# Reading a nanobody interface: the Devosia DUF1871 domain-containing protein

Target sequence: MTLNLRRVEQALWKDWDPIGVHAMGGPRDEYDSYAPTVLRMLLAGTTEEELVTHLHAIETEQMGLDGARPYRAARALLRLALERGDGPTRSRV

Starting nanobody (VHH): QVQLQESGGGLVQAGGSLRLSCAASGSISSDAIMGWYRQAPGKQREFVAISYGGESEYAGSVKGRFTISRDNAKNTVYLQMNSLEPEDTAVYYCNVNTRRGEYWGQGTQVTVSA

Here is the predicted structure of the unmutated complex.
Amino acid sequence: MTLNLRRVEQALWKDWDPIGVHAMGGPRDEYDSYAPTVLRMLLAGTTEEELVTHLHAIETEQMGLDGARPYRAARALLRLALERGDGPTRSRV
Amino acid sequence: QVQLQESGGGLVQAGGSLRLSCAASGSISSDAIMGWYRQAPGKQREFVAISYGGESEYAGSVKGRFTISRDNAKNTVYLQMNSLEPEDTAVYYCNVNTRRGEYWGQGTQVTVSA
Repeated sequence: MTLNLRRVEQALWKDWDPIGVHAMGGPRDEYDSYAPTVLRMLLAGTTEEELVTHLHAIETEQMGLDGARPYRAARALLRLALERGDGPTRSRV
Repeated sequence: QVQLQESGGGLVQAGGSLRLSCAASGSISSDAIMGWYRQAPGKQREFVAISYGGESEYAGSVKGRFTISRDNAKNTVYLQMNSLEPEDTAVYYCNVNTRRGEYWGQGTQVTVSA
């Protein structure tokens, strides 16, 4: 299992989707601009609460939303970090 | 496809310094994240440092003692390790994270004697 930008993009689309673009069949790249920062947080061992705070700030400050804090999305993203391989003996190209 | 070659590990006395290097083969875009992780015997691999877009992040246990740097022209990331302590003893792994994949080096042993 690799943790990379594409996997984060897919998880933001599928598991975060705060404005409902995935649910309505909209563009798959809608949330791609948010992925690089989330990836860096995951690579650096972010906590659930830090990630929730980050995603929620995007929702309120950039999207104008006023909903619940996105714990389900944060947990889905953290699972990507948990699914990382054990290191170099598993990560062959 | 990316291959990573690490160097610079070894044995050093507490208080000493080492500089690790990791050269990546192939083309690495400037938005790739390059970094270092370490694994001590019997412990899980832990984050040490990453470099991205001219910025750096560090584990709390190494902040102020270690410095990550990057030479994009050479596709190389460095870890300057100062004020080394016996708890820094581990195999250190280079990591490159790109849009298409994540790549690991083979590891270089760092041993810090009291």

The site on this Devosia protein comprised an N-terminal stretch from Thr2 to Glu9, a helical patch of Leu39, Arg40, Leu43 and Ala44, and a loop from Arg84 to Thr89. The binder's CDR3 lay along the N-terminal stretch, its CDR1 and CDR2 met the helical patch, and its framework reached both patch and loop. Numbering is sequential along each chain rather than by an antibody scheme.

All structures, gains, losses and neutral effects described here were computed, not measured. Each variant carried replacements in the best binder so far, called the template.

## 1. N95L

Binder Asn95, in CDR3, only grazed target Arg84. Modelled with the target, the N95L variant was seemingly a far weaker binder. It could not be placed reliably, so no contacts explained the loss.

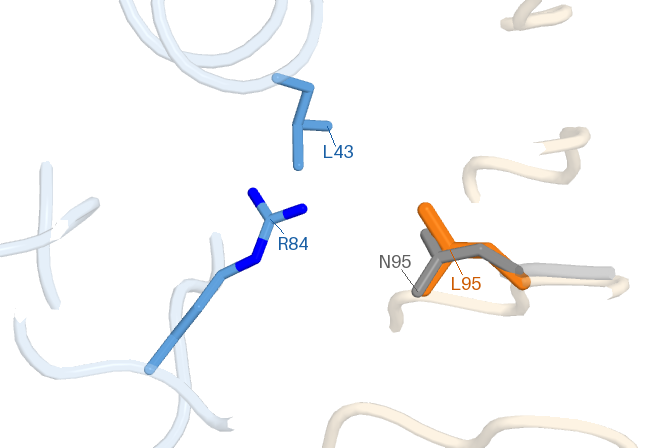
N95L near target Leu43 and Arg84, with the old side chain gray, the new one orange and target residues blue. Each close-up shows one of several predicted models, with close polar atoms joined by dashes; only those that persist from model to model count as bonds in the text.

## 2. I33E and Y52D

Binder Ile33 (CDR1) rested against target Leu39 and Leu43, and binder Tyr52 (CDR2) against target Arg40. The complex bearing both replacements was predicted to be far looser than the template's. No dependable pose emerged. Burying a charge against leucines or losing the aromatic ring could each have been responsible.

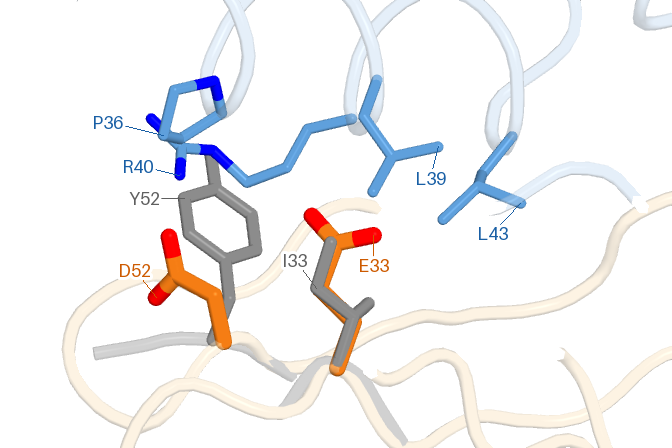
I33E and Y52D laid onto the template's pose, with target Pro36, Leu39, Arg40 and Leu43.

## 3. G54S and R100D

Binder Gly54 (CDR2) had no lasting target contact, and Arg100 (CDR3) just brushed target Asn4. This variant showed a large computed gain in affinity and became the template. Ser54 still lacked a steady partner, while the Asp100 backbone hydrogen-bonded to target Asn4. Removing a positive charge near target Arg6 plausibly helped, although this pairing could not separate the replacements.

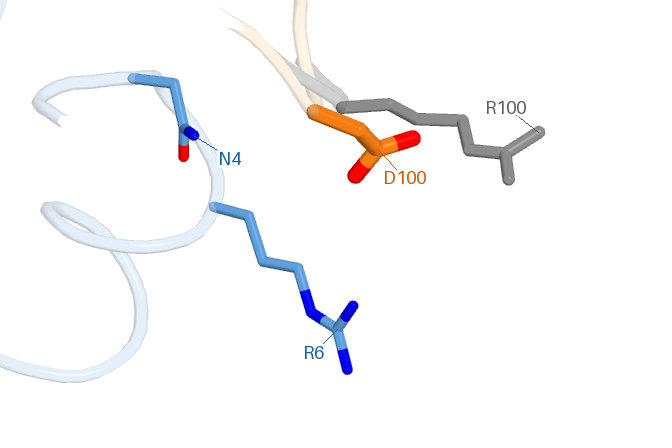
R100D beside target Asn4 and Arg6.

## 4. I33V

Binder Ile33 touched both Leu39 and Leu43 of the target. The prediction placed I33V below the template. Valine, one carbon smaller, kept only the Leu43 contact, suggesting that isoleucine's extra reach helped cover this hydrophobic patch.

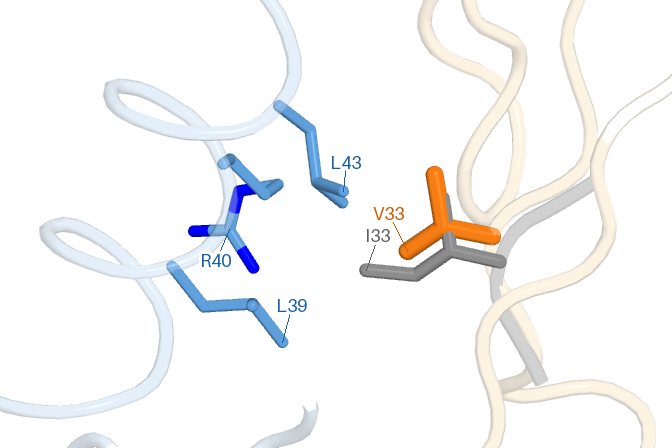
I33V with target Leu39, Arg40 and Leu43.

## 5. E102M

Binder Glu102, in CDR3, formed a hydrogen bond to the target's Leu3 backbone and a salt bridge with its Arg84. In the model, E102M seemed to hurt binding.

Methionine made neither interaction and leaned on target Leu43. The pose shifted: binder Ile33 left target Leu39 and Leu43 for Leu5 and Pro36, and binder Tyr37 traded its bond to the target's Leu43 backbone for contact with Arg40. The carboxylate had probably served as an anchor.

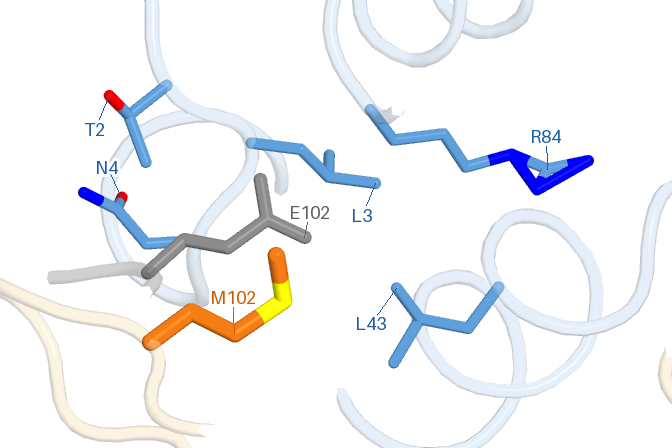
E102M among target Leu3, Leu43 and Arg84.

## 6. R99Y

Binder Arg99, in CDR3, paired backbone to backbone with target Arg6 and formed a salt bridge with target Glu9. Once R99Y was introduced, the binder was predicted to bind more tightly, and it became the template.

Tyr99 made backbone hydrogen bonds with target Leu5 and Arg6, lay against both and Glu9, and hydrogen-bonded to Glu9. This broader fit apparently outweighed the lost salt bridge.

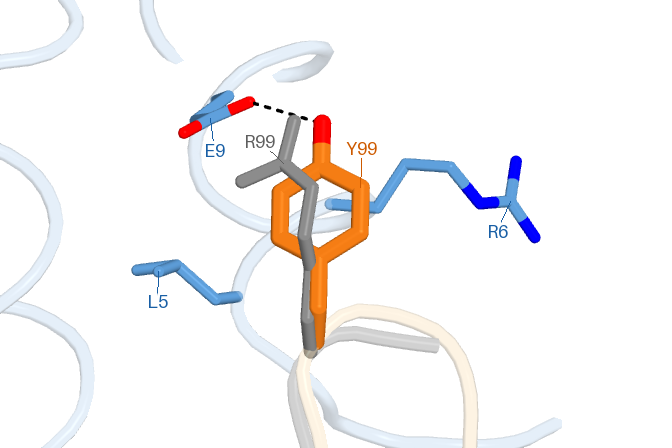
R99Y alongside target Leu5, Arg6 and Glu9.

## 7. N97Y

Binder Asn97, in CDR3, hydrogen-bonded to the target's Leu3 backbone and nestled among its Asn4, Leu39 and Leu43. The modelled N97Y variant appeared to be a much weaker binder. Its placement was uncertain, but a ring was probably too bulky for the space between the N-terminal stretch and the helix.

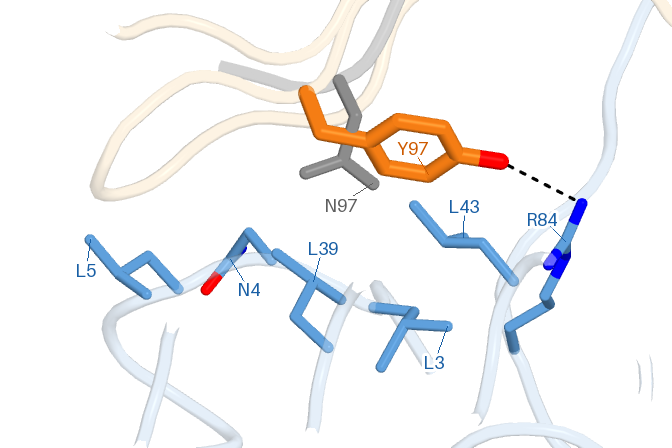
N97Y amid target Leu3, Asn4, Leu39 and Leu43.

## 8. D100R

Binder Asp100 bonded through its backbone to target Asn4 and lay against target Arg6. With arginine restored, the computed complex was likely looser than the template's.

The backbone bond survived, but Arg100 put a positive charge near target Arg6, and binder Asn97 lost contact with target Asn4. Repulsion was the likely cause. Because binder Ser54 remained, this reversal isolated a contribution from Asp100.

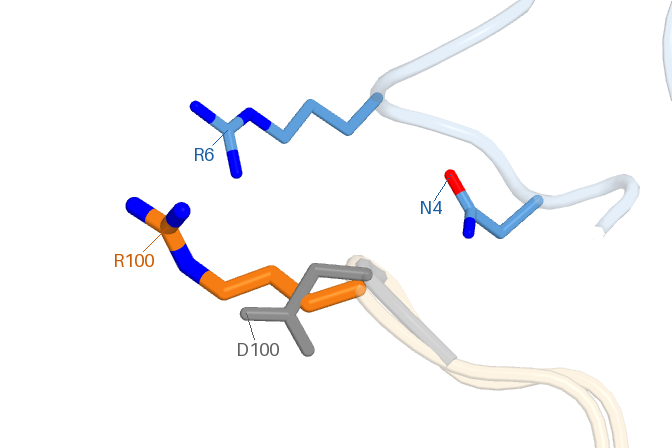
D100R beside target Asn4 and Arg6.

## 9. N95F

Binder Asn95 made only glancing contact with target Arg84. Variant N95F gave a large loss in predicted affinity. Phenylalanine settled on target Leu43, which binder Asn97 no longer touched, and binder Arg45 came near the like-charged target Arg84. The ring may have won its contact by disturbing its neighbours.

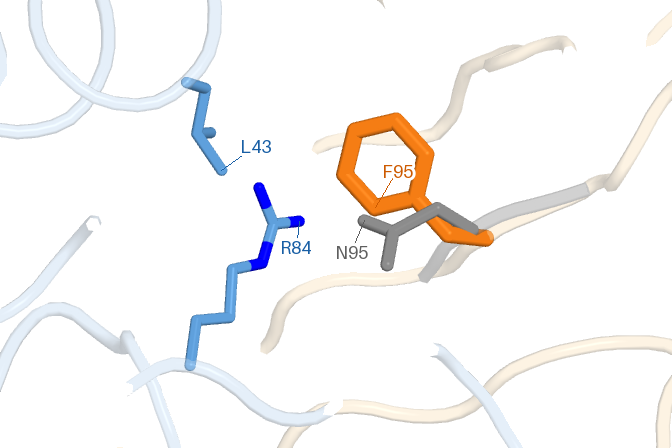
N95F with target Leu43 and Arg84.

## 10. N97Y and D100L

Binder Asn97 held the target's Leu3 backbone, while binder Asp100 met target Asn4 and Arg6. The calculation put the double replacement far below the template. No trustworthy pose was found. N97Y had been very costly alone, so the effect of Leu100 could not be read.

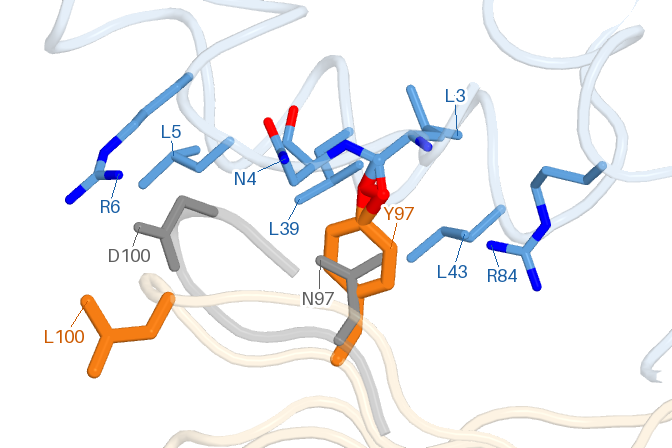
N97Y and D100L with target Leu3, Asn4, Arg6, Leu39 and Leu43.

## 11. N95L and Y99V

Binder Asn95 skimmed target Arg84, and binder Tyr99 covered target Leu5, Arg6 and Glu9. Together, the replacements seemed to hurt modelled binding severely.

Leu95 scarcely reached target Leu43. Val99 kept the backbone bonds but packed against target Leu5 alone. Binder Tyr37 released target Arg84 as binder Arg45 approached it. A new salt bridge from binder Asp100 to target Arg6 apparently could not compensate.

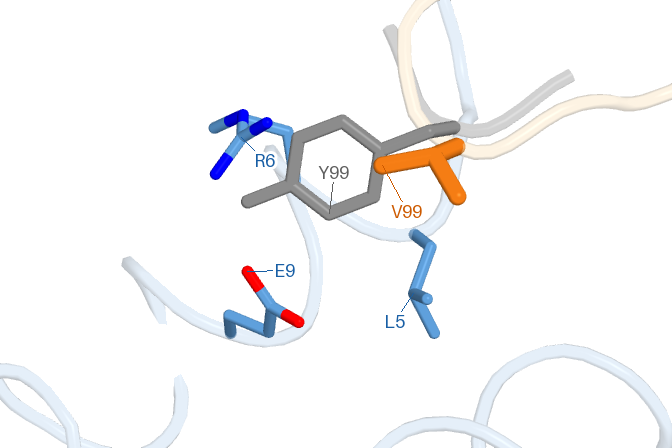
Y99V alongside target Leu5, Arg6 and Glu9.

## 12. N95D and T98D

In the binder's CDR3, Asn95 lightly touched target Arg84, and Thr98 lightly touched target Asn4 and Leu5. With both aspartates introduced, predicted binding became much weaker.

Asp95 gained a salt bridge with target Arg84, Asp98 remained peripheral, and binder Glu102 gained packing against target Leu3. These contacts did not explain the loss. One possibility was the cost of stripping water from the added charges.

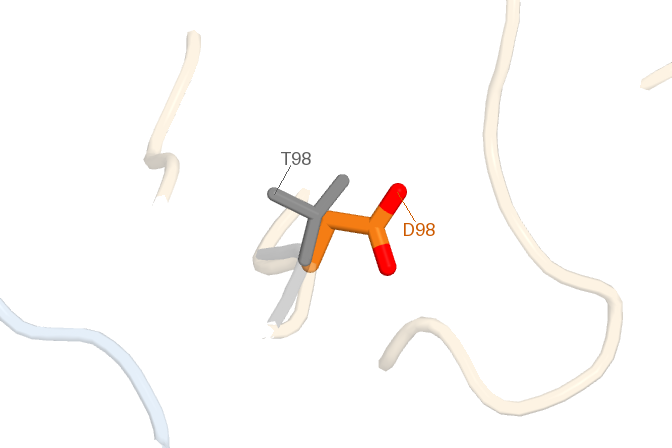
T98D, with no target residue close enough to be drawn.

## 13. N97F

Binder Asn97 linked the target's Leu3 backbone with its Leu39 and Leu43. In the modelled complex, N97F looked like a far weaker binder. Like tyrosine, phenylalanine yielded no reliable pose, strengthening the inference that this position needed a compact hydrogen-bonding side chain.

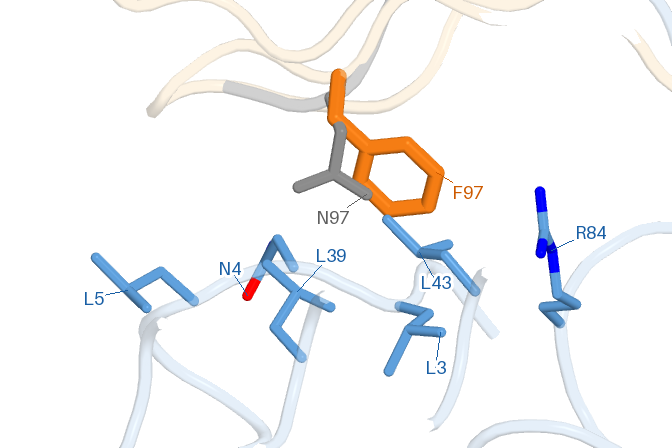
N97F amid target Leu3, Asn4, Leu39 and Leu43.

## 14. N97I and E102Y

Binder Asn97 and Glu102 both bonded to the target's Leu3 backbone, and Glu102 also paired with target Arg84. The complex carrying both replacements was expected to be much looser than the template's. Its geometry remained unresolved. Removing the two polar anchors was a plausible cause, with neither share isolated.

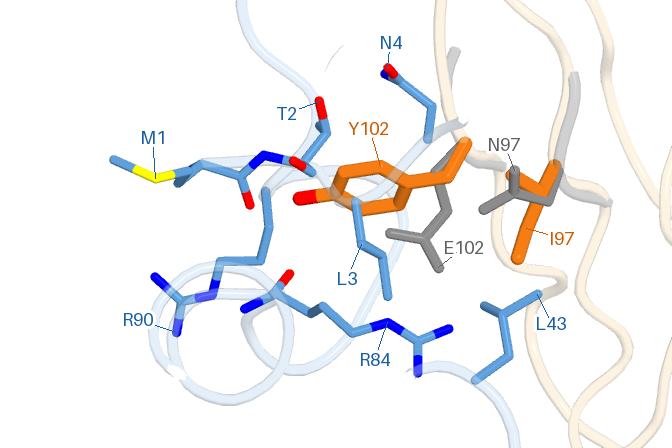
N97I and E102Y laid onto the template's pose, near target Leu3, Asn4, Leu43 and Arg84.

## 15. Y99W and G101D

Binder Tyr99 engaged target Leu5, Arg6 and Glu9, while Gly101 in CDR3 brushed target Leu3 and Asn4. The prediction placed this variant about level with the template, which was retained.

Trp99 kept the backbone bond to target Arg6 and lay against Arg6 and Glu9, but lost the other interactions. Asp101 grazed target Asn4. Binder Ile33 and Tyr37 changed partners as in variant 5, so that shift in pose did not always accompany a predicted loss.

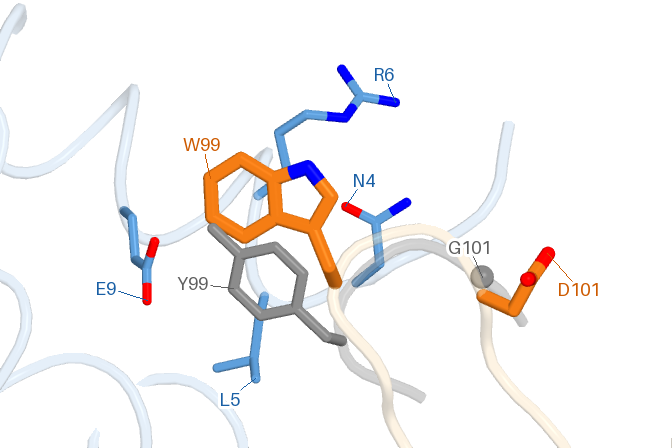
Y99W and G101D with target Asn4, Leu5, Arg6 and Glu9.

## 16. E57F

Binder Glu57, in CDR2, sat at the fringe of target Arg40 and Ala44. E57F appeared to damage computed binding greatly. Phenylalanine rested on target Arg40, and binder Glu102 gained packing against target Leu3, so the contacts offered no explanation. Longer-range attraction between Glu57 and that arginine may have been lost.

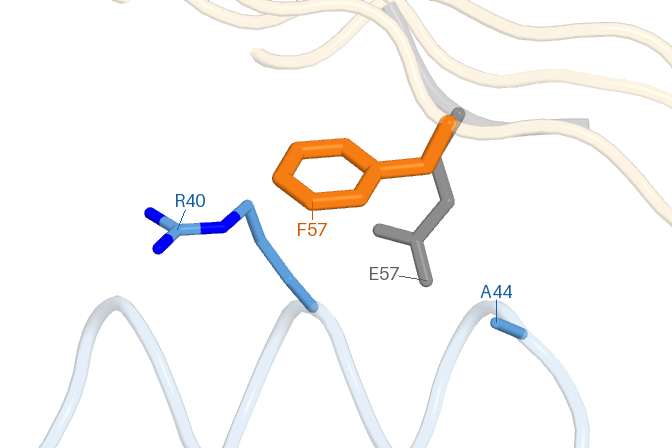
E57F near target Arg40 and Ala44.

## 17. D31N and E102D

Binder Asp31 (CDR1) had no persistent target contact, while binder Glu102 held the target's Leu3 backbone and Arg84. With these replacements, the binder became tighter in the prediction, and both were kept.

Asn31 likewise found no steady partner. The shorter Asp102 gave up the Leu3 bond but preserved the salt bridge. Target Arg84 gained a hydrogen bond from binder Asn95 and lost its packing with binder Tyr37. A better polar arrangement around Arg84 may have helped, but neither replacement was tested alone.

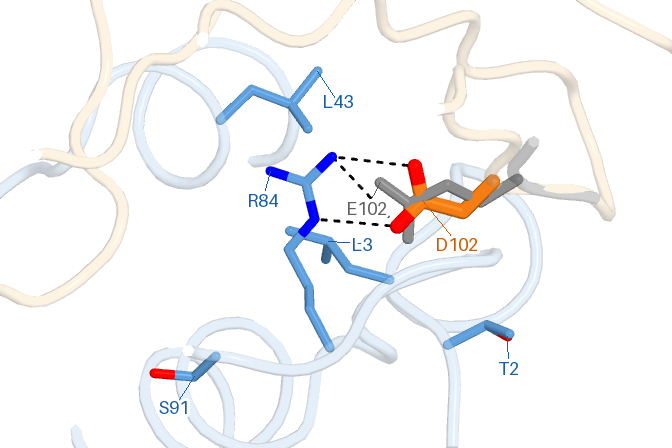
E102D among target Leu3, Leu43 and Arg84.

## The resulting design and the target's preferences

The best design was variant 17, carrying D31N, G54S, R99Y, R100D and E102D. It had a confidently modelled interface and was predicted to bind far better than the starting nanobody.

Final sequence: QVQLQESGGGLVQAGGSLRLSCAASGSISSNAIMGWYRQAPGKQREFVAISYGSESEYAGSVKGRFTISRDNAKNTVYLQMNSLEPEDTAVYYCNVNTYDGDYWGQGTQVTVSA

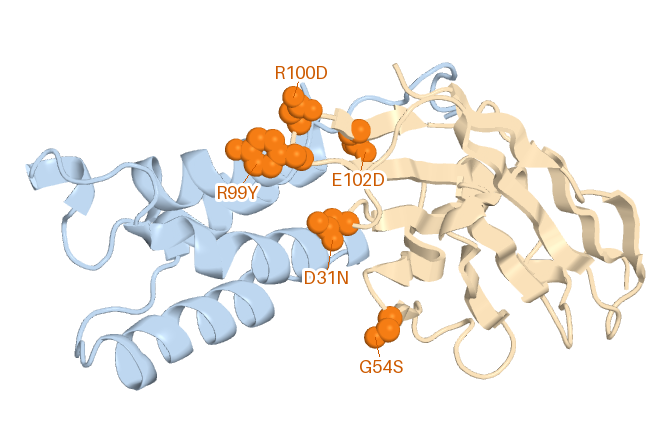
The whole final complex, with the target pale blue, the binder pale orange and side chains that differ from the start as orange spheres.

Along the target's N-terminal stretch, the predictions favored a binder with compact, polar Asn97, an aromatic residue at 99 (tyrosine had the clearest support), and aspartate over arginine at 100. On the helical patch, they favored binder Ile33 over valine. Binder Phe47 against target Ala44, and binder Ile50 and Tyr52 against target Arg40, completed that surface but were never tested individually.

Around target Arg84, the predictions favored an acidic side chain at binder position 102 and neutral Asn95. The binder's unaltered framework also carried the modelled interface: Tyr37 bonded to target Leu43 and Arg84, Arg45 paired with target Asp86, Tyr93 bonded to target Thr89, and Trp104 lay against the loop.

The predictions argued against rings at binder position 97, large hydrophobic residues at 95, phenylalanine in place of Glu57, and paired acids at 33 and 52 or at 95 and 98. Overall, they favored hydrophobic cover on the target's leucines, hydrogen bonds to its exposed backbone, and selectively placed acids near its arginines.